# Shaping an Antibody Interface for a DjlA Domain Protein

An asparagine flanked by two aspartates sits in a loop at the site considered here, beside helices that present alanines and larger nonpolar side chains. The target is a co-chaperone DjlA N-terminal domain-containing protein from Alphaproteobacteria, and the binder is an antibody Fv. Every complex described is a computed model, and every binding outcome is a prediction drawn from such models rather than a measurement.

Target sequence: MISHQDALIYTMVMVSAADNDITDAELSAMARRVRYLPVFAGFDSERLTEVTRDCAARLGEEDGLDNTLILIRDALSKKMRETAYVFACEIVLSDGEISQEELRILELIRHRLDIDRLVGSAIERAMAARYLRPGDV

Starting Fv: VH: EVQLVQSGAEVKKPGSSVKVSCKASGGTFSKATFSWVRQAPGQGLEWMGGISVMAGTANYAQKFQGRVTITADESTSTAYMELSSLRSEDTAVYYCARSNSWLGGGALSWGQGTLVTVSS VL: NFMLTQPHSVSESPGKTVTISCTRSSGDIDDYYVYWYQQRPGSAPTTVIYRHNKRPSGVPDRFSGSIDSSSNSASLTISGLKTEDEADYYCQSHGYFSAFTVFGGGTKLTVL

Backbone model:
Amino acid sequence: MISHQDALIYTMVMVSAADNDITDAELSAMARRVRYLPVFAGFDSERLTEVTRDCAARLGEEDGLDNTLILIRDALSKKMRETAYVFACEIVLSDGEISQEELRILELIRHRLDIDRLVGSAIERAMAARYLRPGDV
Amino acid sequence: EVQLVQSGAEVKKPGSSVKVSCKASGGTFSKATFSWVRQAPGQGLEWMGGISVMAGTANYAQKFQGRVTITADESTSTAYMELSSLRSEDTAVYYCARSNSWLGGGALSWGQGTLVTVSS
Amino acid sequence: NFMLTQPHSVSESPGKTVTISCTRSSGDIDDYYVYWYQQRPGSAPTTVIYRHNKRPSGVPDRFSGSIDSSSNSASLTISGLKTEDEADYYCQSHGYFSAFTVFGGGTKLTVL
């Protein structure tokens, strides 16, 4: 079993990997959350590289995606699974247009973390509002 | 632009080993995944395995499990594939291929290929 | 384990359009990336399509890729065929976090 802080980092890493490469914007957003958000209180920031590498190794294994999602789910309370989904949505939106691949990964996270449908919709709507683009005004 | 340059052709005897190198230039080596793909004469492409440099882990096709070792050396920006217990049916061109995905995947760049001939 | 099935060969005249299929035997194609590679005789492969439908720099826009969920397949479409397009074409499919992959059997394109 991994820690809840490691599980939140795993969630962000998984979403970042959907685009073939982790962007500088995605890395900065991840590091900022680990540094400033209350849920990461007491987390040793020097471990971020190690946790990211561990996540990558797990995802690369046979059935790695499914097994990693189980690890994340089992490490997070129902409330923290909602926090994980917020982080996933924000990572996807942080650097522009959402790809179909990113939408598919968000769908998997929502289902596999057992996010309540109403709560998931509320999070998605809140994130859409937060990242409203000029053309949608 | 990423370029991949492989070591030269080799002639090997059955039962021996071969180690093929793939030197990368351009791009960020630590964020790359390298795949090894072989092609026997007149045949299609066959995935052998790959390595995620960031994760430090290699994955292998089941057919080659136990005979192939794939490694990467960040200090020289070079990926390696070693195939042991060579047989005549291992005669093929061996390609390295590079993706910018740190978790593996397809290829955006290909090496020139290394012919390995196994003859008794 | 899964397989990618391609037609063994296709042919078409210069200036016309050809489509090469790649059918996945198991798993939903929507959960996987698809890549397409061109290999001319005696040469290394080159990438013509990555991640379903994207072209690397230098690949003409007459090359396009698509997926079709209902047939669980991907397609490479080459419009305005040129004689230089005569080559072997391979598809490859892997999960978004690809630990394991296979190539399709290859399709020989003849431009008549």

The prefixes H: and L: mark the antibody's heavy and light chains, and residues without a prefix belong to the target. Numbering runs sequentially along each chain and follows no antibody scheme.

In the starting complex, CDR-H2 lies along the helix bearing R53, A56 and A57, while CDR-H3 reaches between that helix and the loop around N20. CDR-L3 covers a nonpolar patch that includes M14, L59 and I105. The other light-chain loops meet A18, D19, N20, E101 and R104. Each mutant is built from the current lead and compared with it, beginning with this Fv.

## 1. W to Y at position H:102

Substituting Y for W at H:102, in CDR-H3, gives a lower predicted affinity. The tryptophan rests against V13, A17, D21, I22 and A56, a mostly nonpolar surface where loop meets helix. The mutant cannot be placed reliably on the target, so its contacts are unknown. One plausible reading is that tyrosine brings a hydroxyl into surroundings that offer it no good partner. The lead keeps H:W102.

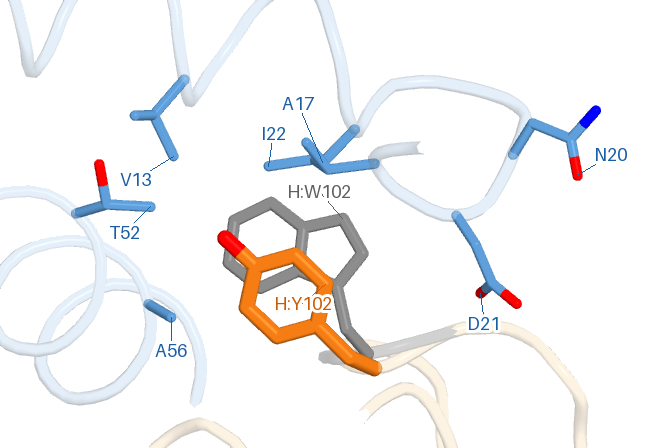
W to Y at position H:102, with the old side chain in gray, the new one in orange, and target residues including V13, A17, D21, I22 and A56 in blue. Here and below, any dashes link polar atoms that lie close in one sampled model; a bond that most other predictions lack is treated as absent in the text.

## 2. S to E at position H:101

The neighboring substitution, S to E at position H:101, comes out behind in the prediction. The serine lies against N20, and their backbones share a hydrogen bond. Modeling yields no dependable arrangement for the mutant, but with D19 and D21 on either side of N20, a longer, negatively charged side chain is likely to be repelled. The serine stays.

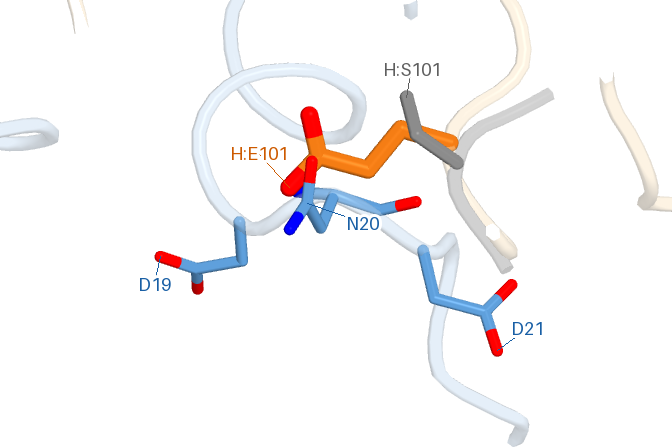
S to E at position H:101, overlaid on the earlier design's pose, with target residues D19, N20 and D21.

## 3. Y to F at position L:33

Changing Y to F at position L:33, in CDR-L1, leaves predicted affinity about the same. The tyrosine forms a hydrogen bond to the backbone of A18 and leans on E101. Phenylalanine, which lacks the hydroxyl, loses the bond and keeps the E101 contact. The bond appears to add little, perhaps because water serves both partners about as well. The substitution is not carried forward.

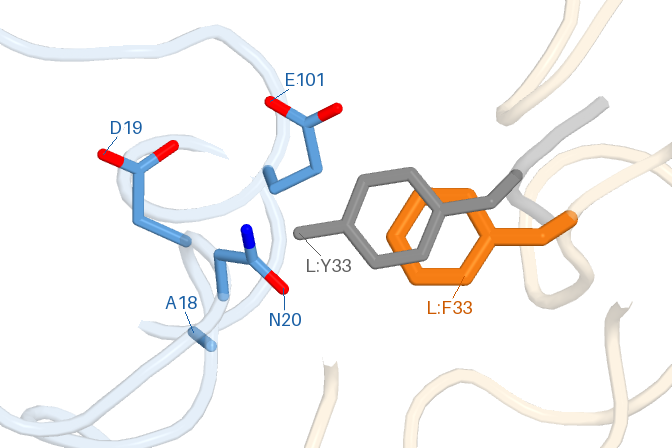
Y to F at position L:33, shown with target residues A18, D19, N20 and E101.

## 4. V to D at position H:53

The mutant with V to D at position H:53, in CDR-H2, scores below the current lead. The valine only grazes the target's R53. An aspartate might be expected to pair with that arginine, yet no trustworthy complex emerges. So faint an original contact does not explain the loss, although the valine may help hold its own loop in shape. H:V53 is retained.

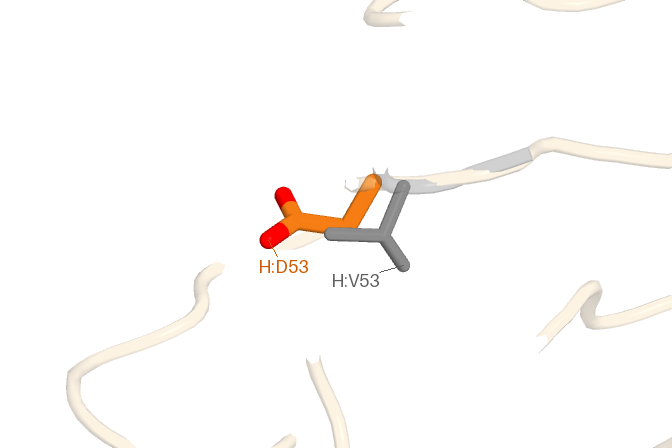
V to D at position H:53, with no target residue near enough to be drawn.

## 5. D to R at position L:30

Substituting R for D at L:30, in CDR-L1, brings a predicted gain. The aspartate makes only marginal contact with R104, and the arginine puts a positive charge near that same positive residue, which would ordinarily be unfavorable. Elsewhere, H:W102 picks up a contact with T52. A small shift of the whole interface may be involved, but the local contacts do not account for the result. This mutant becomes the current lead.

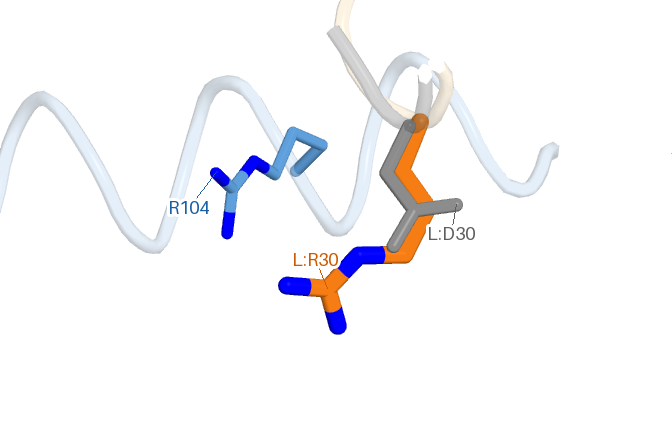
D to R at position L:30, beside target residue R104.

## 6. M to F at position H:54

With M to F at position H:54, in CDR-H2, predicted affinity is much higher. The methionine engages the target through a backbone hydrogen bond to R53. Phenylalanine preserves that bond and also settles against T52, R53 and A56. Across the interface, L:S98 gains a hydrogen bond to the backbone of E61.

A small residue such as A56 leaves room on a helix face, and a flat, rigid ring probably covers that space better than a flexible methionine does. H:F54 joins L:R30 in the lead.

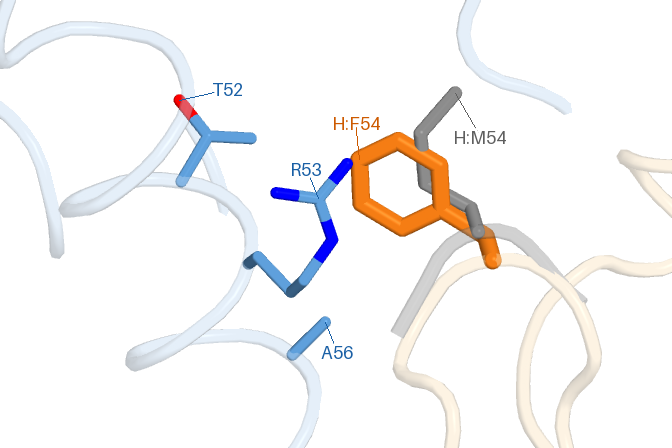
M to F at position H:54, with target residues T52, R53 and A56.

## 7. F to L at position L:100

Changing F to L at position L:100, in CDR-L3, produces a large predicted loss. The phenylalanine lies across E61 and E62 in a target loop, whereas the leucine mutant has no reliably modeled position. Glutamates are charged at their tips, but their methylene groups and backbone offer a surface for a ring. Leucine, branched and smaller, may be unable to cover it in the same way. The lead is unchanged.

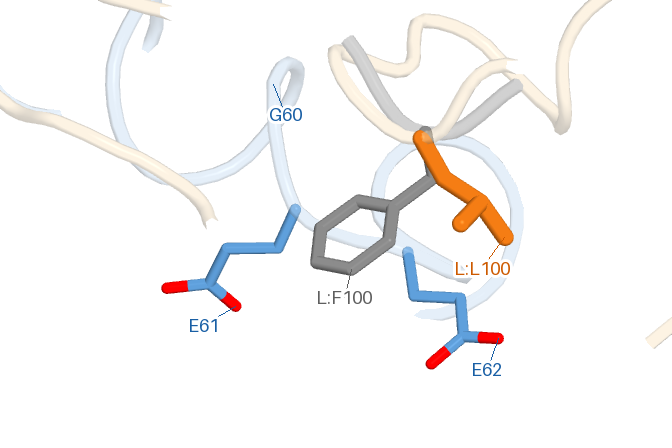
F to L at position L:100, overlaid on the earlier design's pose, with target residues G60, E61 and E62.

## 8. F to P at position L:97

The substitution F to P at position L:97, also in CDR-L3, comes out far behind in the prediction. This ring nestles among M14, A17, A18, L59, L65 and I105, the hydrophobic center of the site. How the mutant would sit is uncertain. Proline is too short to fill the same space, and it also restricts the backbone, so lost burial and a distorted loop could both contribute. L:F97 remains.

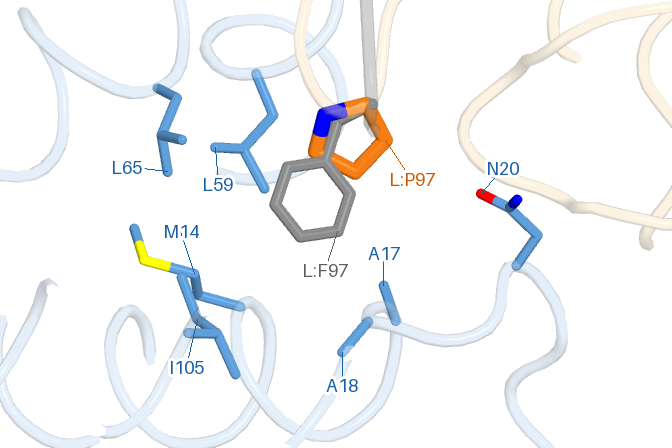
F to P at position L:97, among target residues including M14, A17, A18, L59, L65 and I105.

## 9. D to T at position L:31

The mutant with D to T at position L:31, in CDR-L1, scores about level with the current lead. The aspartate forms a salt bridge with R104, which threonine merely brushes. At the same time, L:R30 is no longer close to R104. A lost attraction and a relieved repulsion may cancel, or the salt bridge may simply be worth little. The lead keeps L:D31.

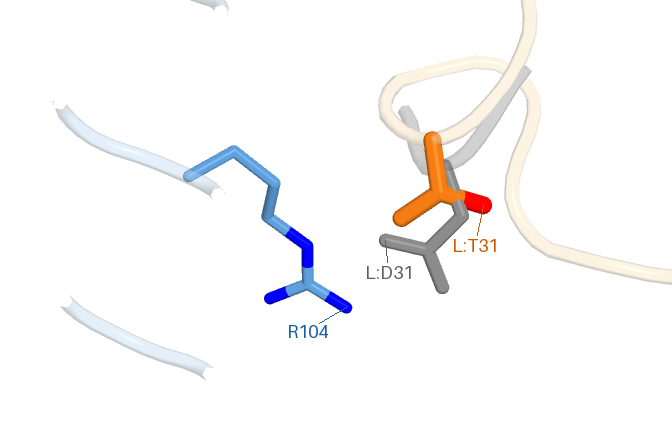
D to T at position L:31, beside target residue R104.

## 10. S to R at position H:101 and W to F at position H:102

Combining S to R at position H:101 with W to F at position H:102 makes no clear difference to predicted affinity. In the current lead the serine only skims N20, whereas arginine forms hydrogen bonds to the backbones of A17 and D19. Phenylalanine keeps the tryptophan's contacts with A17, D21, I22 and A56, and L:R51 gains a salt bridge with E101.

The added polar contacts thus bring no net predicted benefit. This mutant cannot show whether both substitutions are neutral or one offsets the other, and the pair is not adopted.

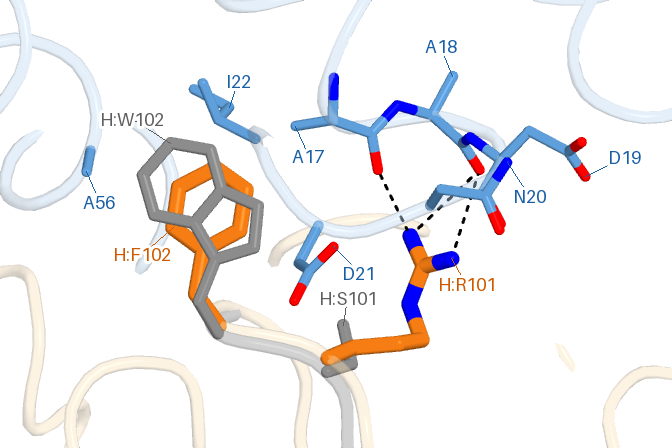
S to R at position H:101 and W to F at position H:102, with target residues A17 through I22 and A56.

## 11. F to E at position L:100

With F to E at position L:100, predicted affinity is much lower. The ring that covers E61 and E62 is gone, and the model finds no convincing placement for the mutant. Repulsion from the two target glutamates is a reasonable suspicion. However, uncharged leucine also fares badly here, so removal of the ring is the simpler shared explanation. L:F100 stays.

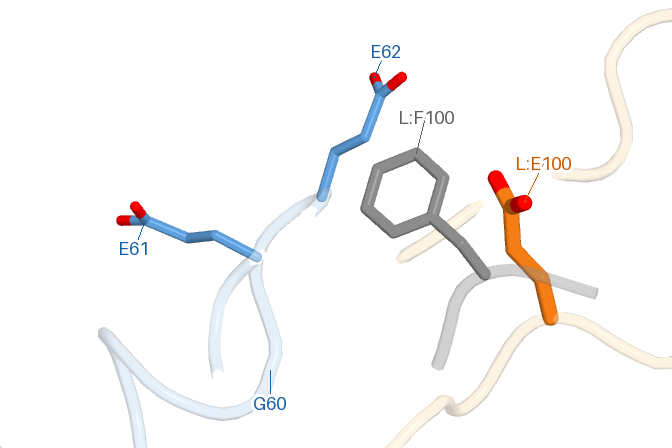
F to E at position L:100, with target residues G60, E61 and E62.

## 12. S to G at position H:101 and A to Q at position L:99

Together, S to G at position H:101 and A to Q at position L:99 come out ahead in the prediction. Glycine makes glancing contact with N20 and D21, much as serine does with N20. In CDR-L3, glutamine retains the alanine's backbone-to-backbone hydrogen bond with G60.

These nearly unchanged contacts leave the gain unexplained. Glycine may let CDR-H3 adjust more freely, but neither substitution is tested alone, so neither can take the credit. Both pass into the lead.

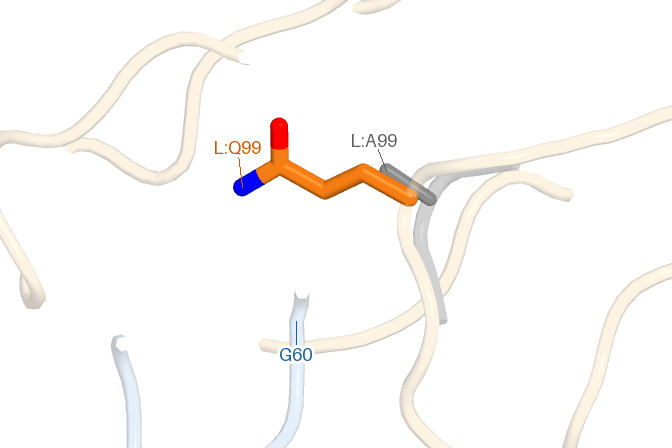
A to Q at position L:99, beside target residue G60.

## 13. Y to I at position L:33

Substituting I for Y at L:33 gives neither a clear predicted gain nor a loss. The hydrogen bond to the backbone of A18 disappears, and the contact with E101 dwindles to a light touch. Taken with the phenylalanine mutant, this suggests that neither the hydroxyl nor the ring is essential here. The tyrosine is kept.

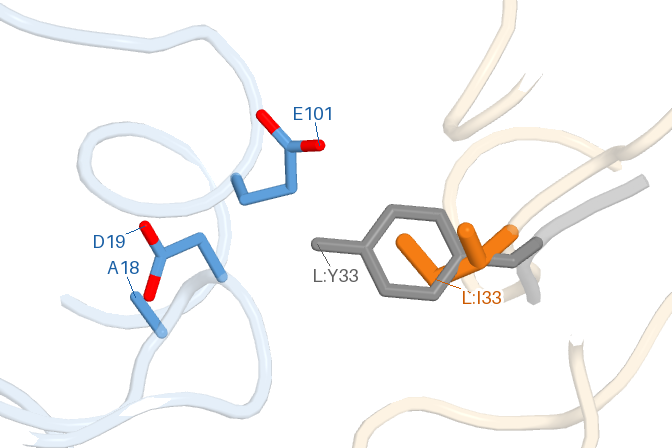
Y to I at position L:33, with target residues A18, D19 and E101.

## 14. W to F at position H:102

Made alone, W to F at position H:102 scores above the current lead. The tryptophan contacts A17, D21, I22 and A56 and has a backbone hydrogen bond to D21. Phenylalanine stays against D21, I22 and A56, while its backbone now bonds to that of N20. H:L103 also gains packing and a backbone hydrogen bond with N20, and H:K31 forms a salt bridge with D21. L:R51 loses its bond to the backbone of D19.

The smaller ring may let CDR-H3 fit more closely along the target loop, without the hydroxyl that tyrosine brings. Context seems to matter, since the same substitution gives no net gain alongside H:R101 and L:A99. H:F102 is carried forward.

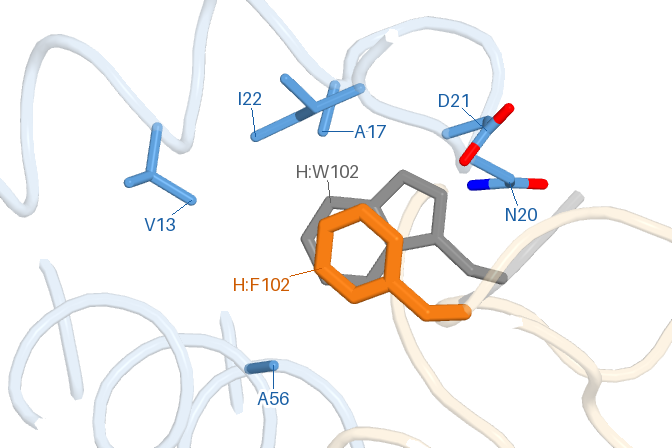
W to F at position H:102, with target residues V13, A17, N20, D21, I22 and A56.

## The resulting design

Mutant 14 is the best of the series, with a confidently modeled interface and a predicted affinity far higher than that of the starting Fv. It carries M to F at position H:54, S to G at position H:101, W to F at position H:102, D to R at position L:30 and A to Q at position L:99.

Final Fv: VH: EVQLVQSGAEVKKPGSSVKVSCKASGGTFSKATFSWVRQAPGQGLEWMGGISVFAGTANYAQKFQGRVTITADESTSTAYMELSSLRSEDTAVYYCARSNGFLGGGALSWGQGTLVTVSS VL: NFMLTQPHSVSESPGKTVTISCTRSSGDIRDYYVYWYQQRPGSAPTTVIYRHNKRPSGVPDRFSGSIDSSSNSASLTISGLKTEDEADYYCQSHGYFSQFTVFGGGTKLTVL

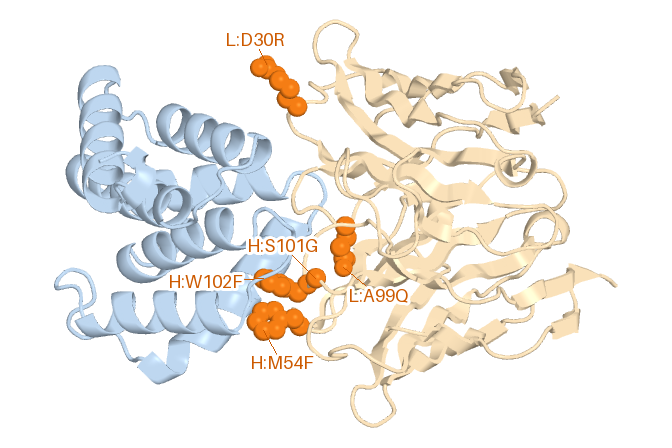
The whole final complex, with the target in pale blue, the binder in pale orange, and side chains that differ from the start as orange spheres.

## What this target wants from a binder

Above all, the predictions favor well-placed aromatic rings: L:F97 in the hydrophobic center, L:F100 across E61 and E62, H:F54 on the helix at T52, R53 and A56, and H:F102 beside D21 and I22. The last is favored in a design that also holds the pair H:G101 and L:Q99, where the CDR-H3 backbone bonds to N20. Arginine is preferred to aspartate at L:30, for reasons the contacts leave open.

Some polar contacts appear negotiable, since the hydrogen bond from L:Y33 and the salt bridge from L:D31 can each be lost with little predicted effect. The predictions argue against acidic side chains at H:53, H:101 and L:100, tyrosine at H:102, proline at L:97, and leucine in place of the ring at L:100.